Client: How can a helical minibinder cover a greasy patch while satisfying the charges around it? My target is a DUF4440 domain-containing protein.

Target: MKDEKWGEVLDRILTNFKVLSREQTKEGVSDIETLIFEAPIGKIKMVRTVKPVVLDKKIIGAHRRGKSAAQYEYIYSPDEKSSTLAVYREVGGEWEAVDADNLIK

Starting binder: QEEEEEEEREEIREEEIEIIQSFYRRLKRIARRSGGPFFRRIARRILRILQFLFLYLLLREIQEDQ

Folding the sequences together gives this model.
Amino acid sequence: MKDEKWGEVLDRILTNFKVLSREQTKEGVSDIETLIFEAPIGKIKMVRTVKPVVLDKKIIGAHRRGKSAAQYEYIYSPDEKSSTLAVYREVGGEWEAVDADNLIK
Amino acid sequence: QEEEEEEEREEIREEEIEIIQSFYRRLKRIARRSGGPFFRRIARRILRILQFLFLYLLLREIQEDQ
């Protein structure tokens, strides 16, 4: 979901629902925006993750005798980004994925 | 031809959302003015139904985008 579309979605949420939380964080190379708001079916959480596109992955460090784990270094695009939007509903104190198909049962 | 059909669908969808939001704003005004306990309860129930519809339409749009 591009920034323009997210801005439209965000504005509609702010207009029509009570927003409980809005946070922006960074985890490694990823920018994460989390929105929690009240809806008739309970709390809804939307998590938008924006990260650079991975161009390459290479192994760093040599394997030692008796050691099986490998470590990786990621090569990222300087200007290409990817973004995802995950939507959850709070059920029994836990977040469950929600979409339009499972909303109307 | 395909691009033209997609633009028409987006225009219809936007029109539907605008109509619903206009109705939502009107109902909020009625509920605020306080026409008595009975009418406030009916308006509040309709507002919750409209919120559910907004959420449904929003989720469909997100789903189509991804």

Consultant: The binder's second helix lays mostly hydrophobic side chains across the patch, with polar groups at the edges. All structures and outcomes here are computed, with no laboratory measurement. Each variant is compared with the template, the best design so far.

Client: What does swapping binder Arg60 to Leu do?

Consultant: It is predicted to be harmless, but brings no gain and isn't kept. Either side chain rests against target Ala100, a contact that needs no charge.

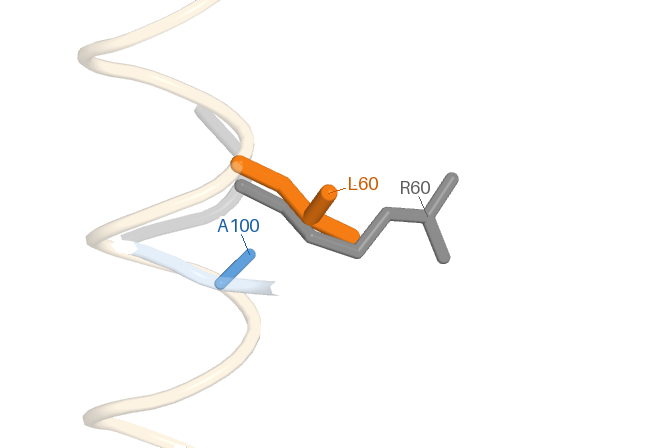
Arg60 to Leu beside target Ala100, with the old side chain gray, the new one orange and target residues blue. Dashes in these pictures mark polar contacts in a single prediction; the text follows the consensus of the predictions, so the two can differ.

Client: And Glu61 to Ala?

Consultant: That is predicted to weaken binding. Glutamate forms salt bridges with target Lys5 and Arg12, which alanine cannot do. Their loss is the likely cause, though the variant has no reliable placement.

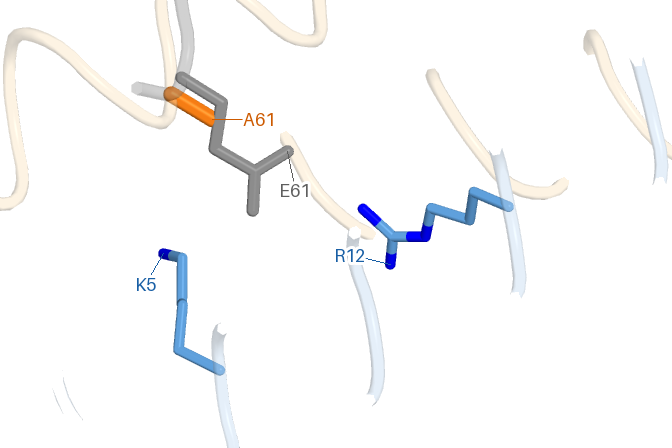
Glu61 to Ala beside target Lys5 and Arg12.

Client: What about Leu59 to Phe?

Consultant: The calculation disfavors it. Leucine nestles among target Val87, Asp99, Ala100 and Leu103. The ring's position is uncertain, but it may be too bulky for that space.

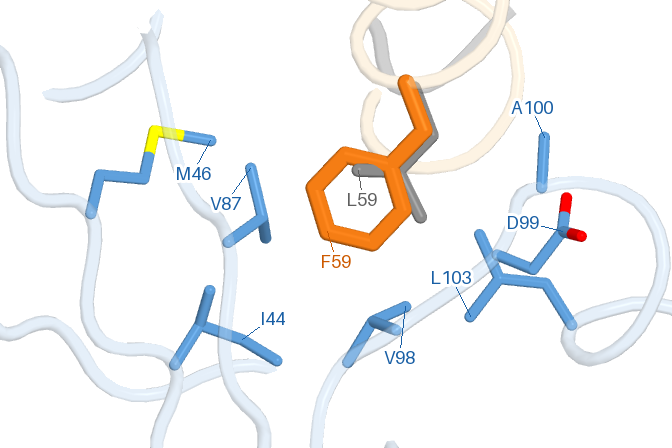
Leu59 to Phe among target residues including Val87, Ala100 and Leu103.

Client: Gln51 to Val together with Ile62 to Tyr?

Consultant: This variant is expected to be a much weaker binder. Gln51 hydrogen-bonds to the backbone of target Asn16, while Ile62 meets target Met1, Met46 and Leu85. Valine's side chain cannot make that bond and tyrosine may crowd its neighbors, but the new pose is unclear and neither swap is isolated.

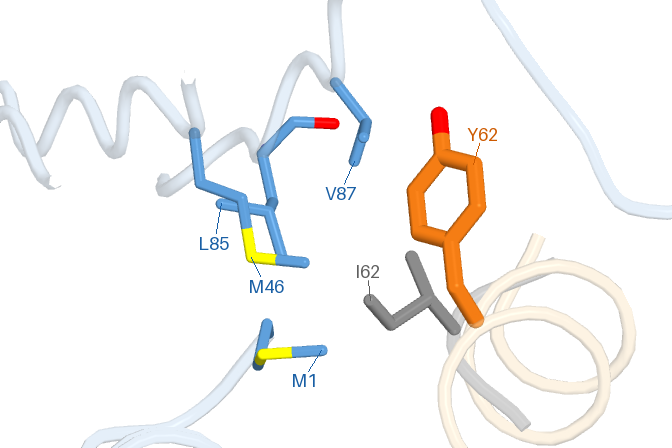
Ile62 to Tyr, overlaid on the template's pose, with target Met1, Met46, Leu85 and Val87.

Client: Tyr56 to Val, Leu58 to Trp and Glu61 to Asp?

Consultant: Together they are predicted to be harmful. In the template, Tyr56 covers target Ala100 and Leu103, and Leu58 touches target Val9 and Ile13. No dependable pose emerges, so lost coverage, tryptophan's bulk and aspartate's shorter reach toward target Lys5 all remain possible causes.

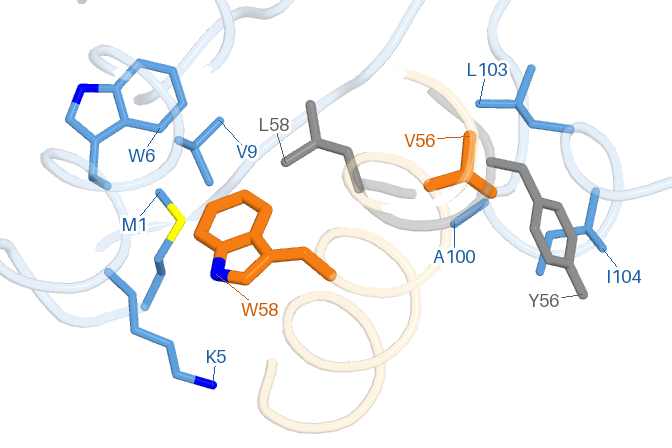
Leu58 to Trp and Tyr56 to Val near target Val9, Ala100 and Leu103.

Client: Tyr24 to Trp, Tyr56 to Met and Gln66 to Ile?

Consultant: The calculation strongly disfavors them. Tyr24 only grazes target Asn16, whereas Tyr56 lies against target Leu103 and Gln66 hydrogen-bonds to the backbone of target Leu85. Losing that ring or amide could matter, but the new contacts are unresolved.

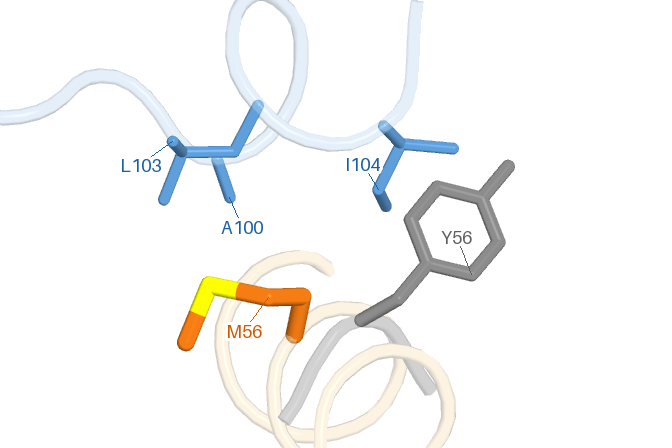
Tyr56 to Met beside target Ala100, Leu103 and Ile104.

Client: Leu58 to Asp with Gln63 to Arg?

Consultant: The pair is predicted to weaken binding. Leu58 sits against target Val9 and Ile13, where burying a charge is probably costly. Gln63's hydrogen bonds to target Asp101 and the Ala100 backbone may also suffer, though the variant's geometry is uncertain.

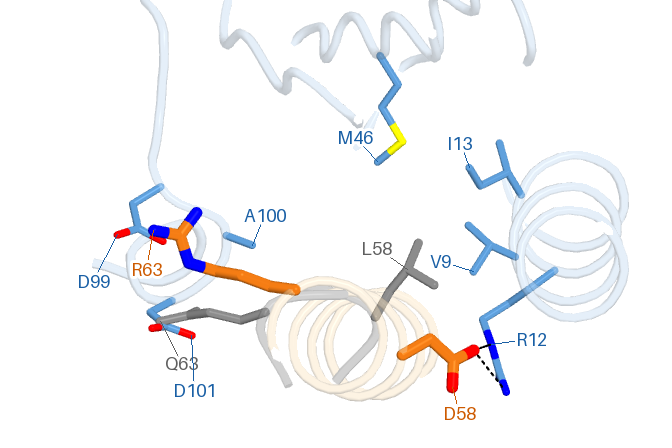
Leu58 to Asp and Gln63 to Arg near target Val9, Ile13, Ala100 and Asp101.

Client: How about Arg60 to Pro?

Consultant: It is predicted to be very harmful. Leucine can replace arginine against target Ala100, so the trouble probably lies in the backbone, where proline lacks the amide hydrogen a helix needs. The binder no longer docks convincingly.

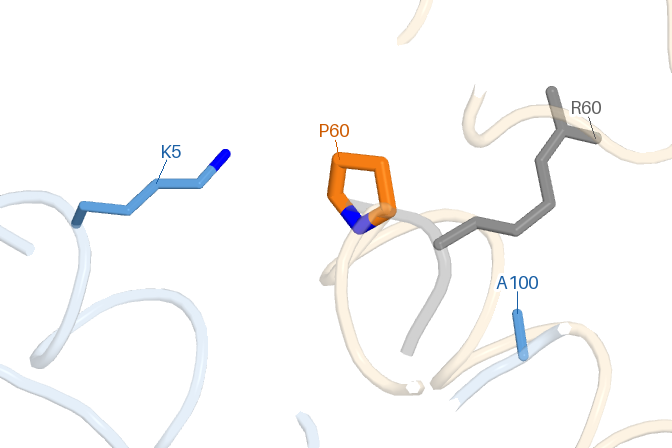
Arg60 to Pro, overlaid on the template's pose, with target Lys5 and Ala100.

Client: And Ile17 to Met?

Consultant: The calculation strongly favors it, and it becomes the template. On the first helix, isoleucine hardly reaches target Arg12, whereas the longer, flexible methionine lies against it. Binder Phe54 also gains contact with that arginine, and binder Glu10 forms a salt bridge with target Lys5. These gains seem to outweigh binder Glu14 approaching the like-charged target Glu8.

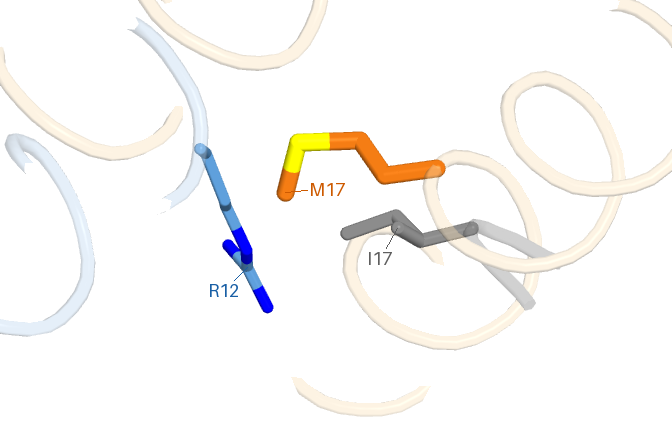
Ile17 to Met beside target Arg12.

Client: What about Leu59 to Glu?

Consultant: A much weaker binder is expected. Leucine's neighbors include target Val87 and Leu103, which would probably offer a carboxylate little in return for shedding its water. The variant cannot be placed with confidence.

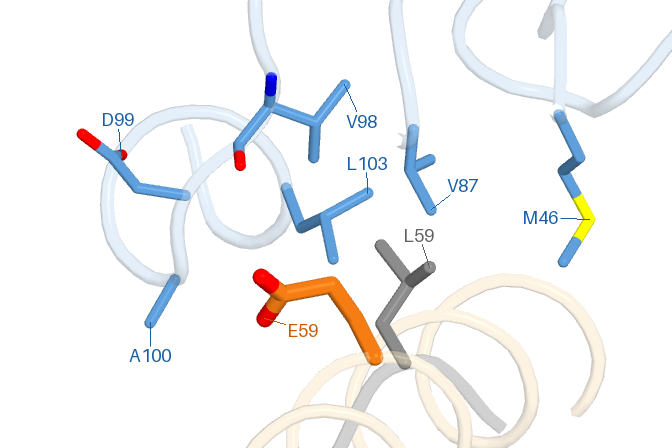
Leu59 to Glu among target residues including Val87, Asp99 and Leu103.

Client: Gly36 to Ser, Arg48 to Asp and Asp65 to Ala?

Consultant: The set is predicted to be helpful, and all three enter the template. Asp48 settles against target Pro40, which arginine only brushes. Binder loop position 36 still has no steady contact, and position 65 still skims target Met1 and Lys5. These small changes don't clearly explain the gain.

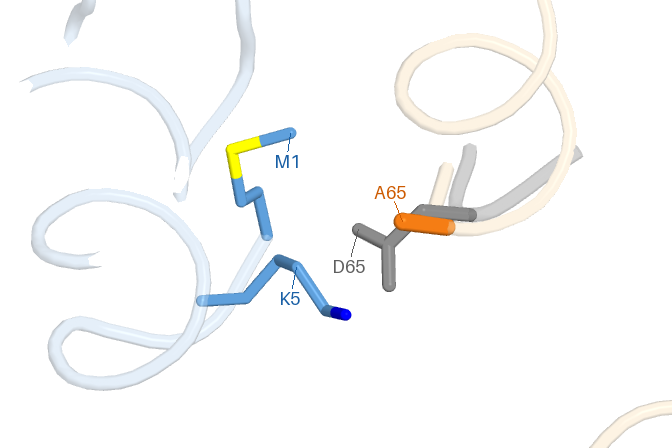
Asp65 to Ala beside target Met1 and Lys5.

Client: Gln63 to Lys?

Consultant: Predicted binding is about the same, so the template stays. Glutamine's hydrogen bond to the backbone of target Ala100 gives way to a salt bridge with target Asp101. Binder Arg60 loses its own bridge to that aspartate, suggesting an even trade.

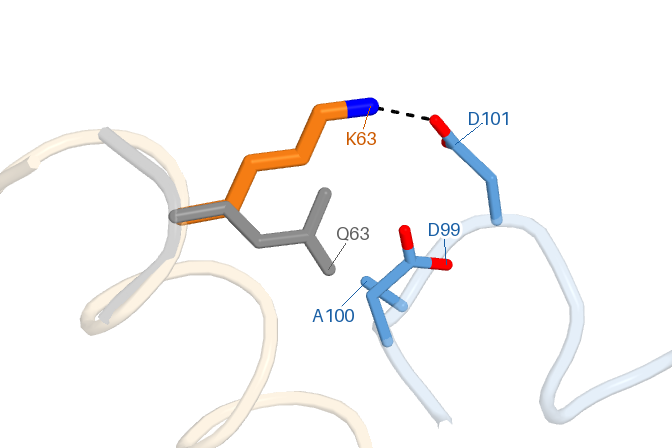
Gln63 to Lys beside target Asp99, Ala100 and Asp101.

Client: Glu18 to Ile with Gln21 to Glu?

Consultant: The calculation is indifferent, and neither is kept. Binder position 18 has no stable partner either way, and Glu21 preserves glutamine's hydrogen bond and packing with target Asn16, plausibly because their shapes are so similar.

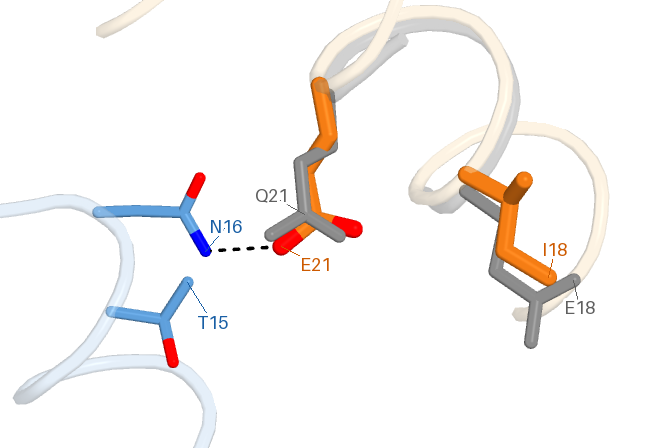
Gln21 to Glu and Glu18 to Ile with target Thr15 and Asn16.

Client: Glu10 to Met, Glu14 to Val and Gln66 to Val?

Consultant: They are predicted to weaken binding greatly. Both glutamates' salt bridges to target Lys5 vanish, as does Gln66's hold on target Leu85, and the replacements make little or no contact. Binder Arg60 also loses its bridge to target Asp101. Any relief of repulsion from target Glu8 apparently fails to compensate.

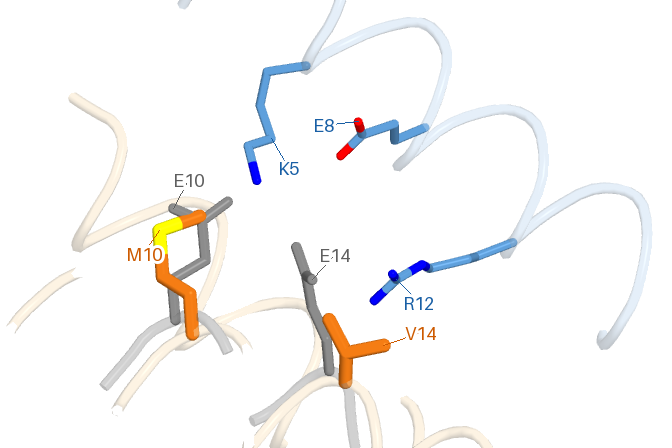
Glu14 to Val and Glu10 to Met with target Lys5, Glu8 and Arg12.

Client: Gln21 to Glu, Tyr56 to Phe and Ile62 to Asn?

Consultant: This variant is strongly disfavored by the calculation. Its contacts are uncertain, but Glu21 is tolerated in an earlier variant, which points toward the other swaps. Asparagine would put a polar amide where isoleucine meets target Met1, Val9, Met46 and Leu85. Removing Tyr56's hydroxyl might contribute too.

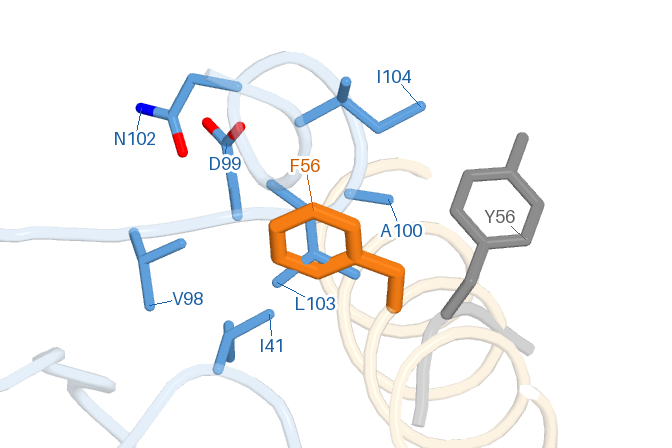
Tyr56 to Phe, overlaid on the template's pose, near target Ile41, Ala100 and Leu103.

Client: Tyr24 to Ile with Phe54 to Leu?

Consultant: The pair is predicted to strengthen binding and joins the template. Ile24 just reaches target Asn16, where tyrosine has no steady contact. Leu54 keeps target Asn16 and Phe17 but releases Arg12, which gains a salt bridge with binder Glu18 and a hydrogen bond with binder Gln21. Binder Leu58 loses target Ile13. The smaller leucine may free the arginine for polar partners, though neither swap is tested alone.

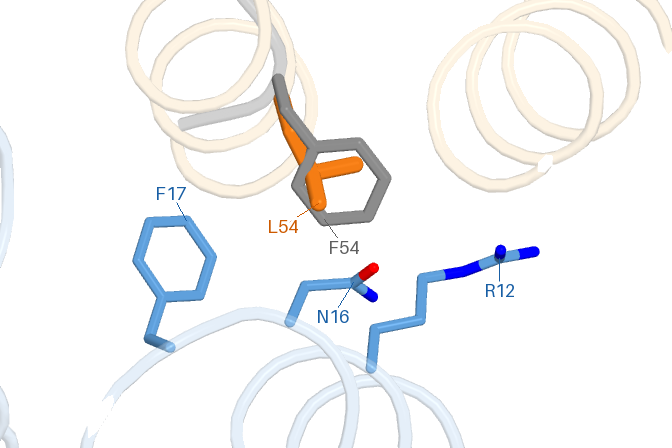
Phe54 to Leu beside target Arg12, Asn16 and Phe17.

Client: Lys28 to Arg, Arg60 to Thr and Glu61 to Pro?

Consultant: That combination is predicted to be very harmful. Arg28 hydrogen-bonds to the backbone of target Thr15 and Asn16, which lysine only grazes. However, the salt bridges from Arg60 to target Asp101 and from Glu61 to target Lys5 disappear. Binder Leu59 and Ile62 also lose some packing, consistent with proline distorting the helix.

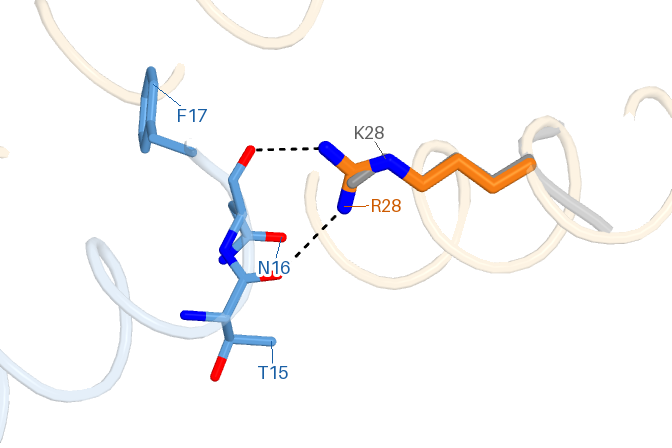
Lys28 to Arg beside target Thr15, Asn16 and Phe17.

Client: Which design comes out best overall?

Consultant: The one carrying Ile17 to Met, Tyr24 to Ile, Gly36 to Ser, Arg48 to Asp, Phe54 to Leu and Asp65 to Ala. It is expected to be a much stronger binder than the start, with a confidently predicted interface.

Final binder: QEEEEEEEREEIREEEMEIIQSFIRRLKRIARRSGSPFFRRIARRILDILQFLLLYLLLREIQEAQ

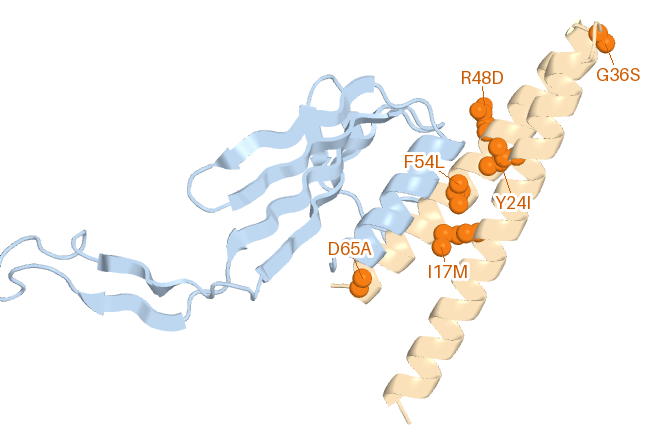
The final complex, with the target pale blue, the binder pale orange and side chains that differ from the start as orange spheres.

Client: So what does this target want from a binder?

Consultant: The predictions favor a hydrophobic face on the binder's second helix, made of Phe52, Leu54, Leu55, Tyr56, Leu58, Leu59 and Ile62. The clearest case is position 59, where leucine is preferred to both phenylalanine and glutamate. The others rest on contacts or combined swaps. At either end, binder Gln51 and Gln66 hydrogen-bond to the target's backbone.

Around that face, the predictions favor glutamates at binder positions 10, 14 and 61 facing target Lys5, and methionine at 17 against target Arg12, with binder Glu18 and Gln21 as its polar partners. They argue against proline in the second helix, against bulkier or polar replacements at 58, 59 and 62, and against stripping the acidic rim.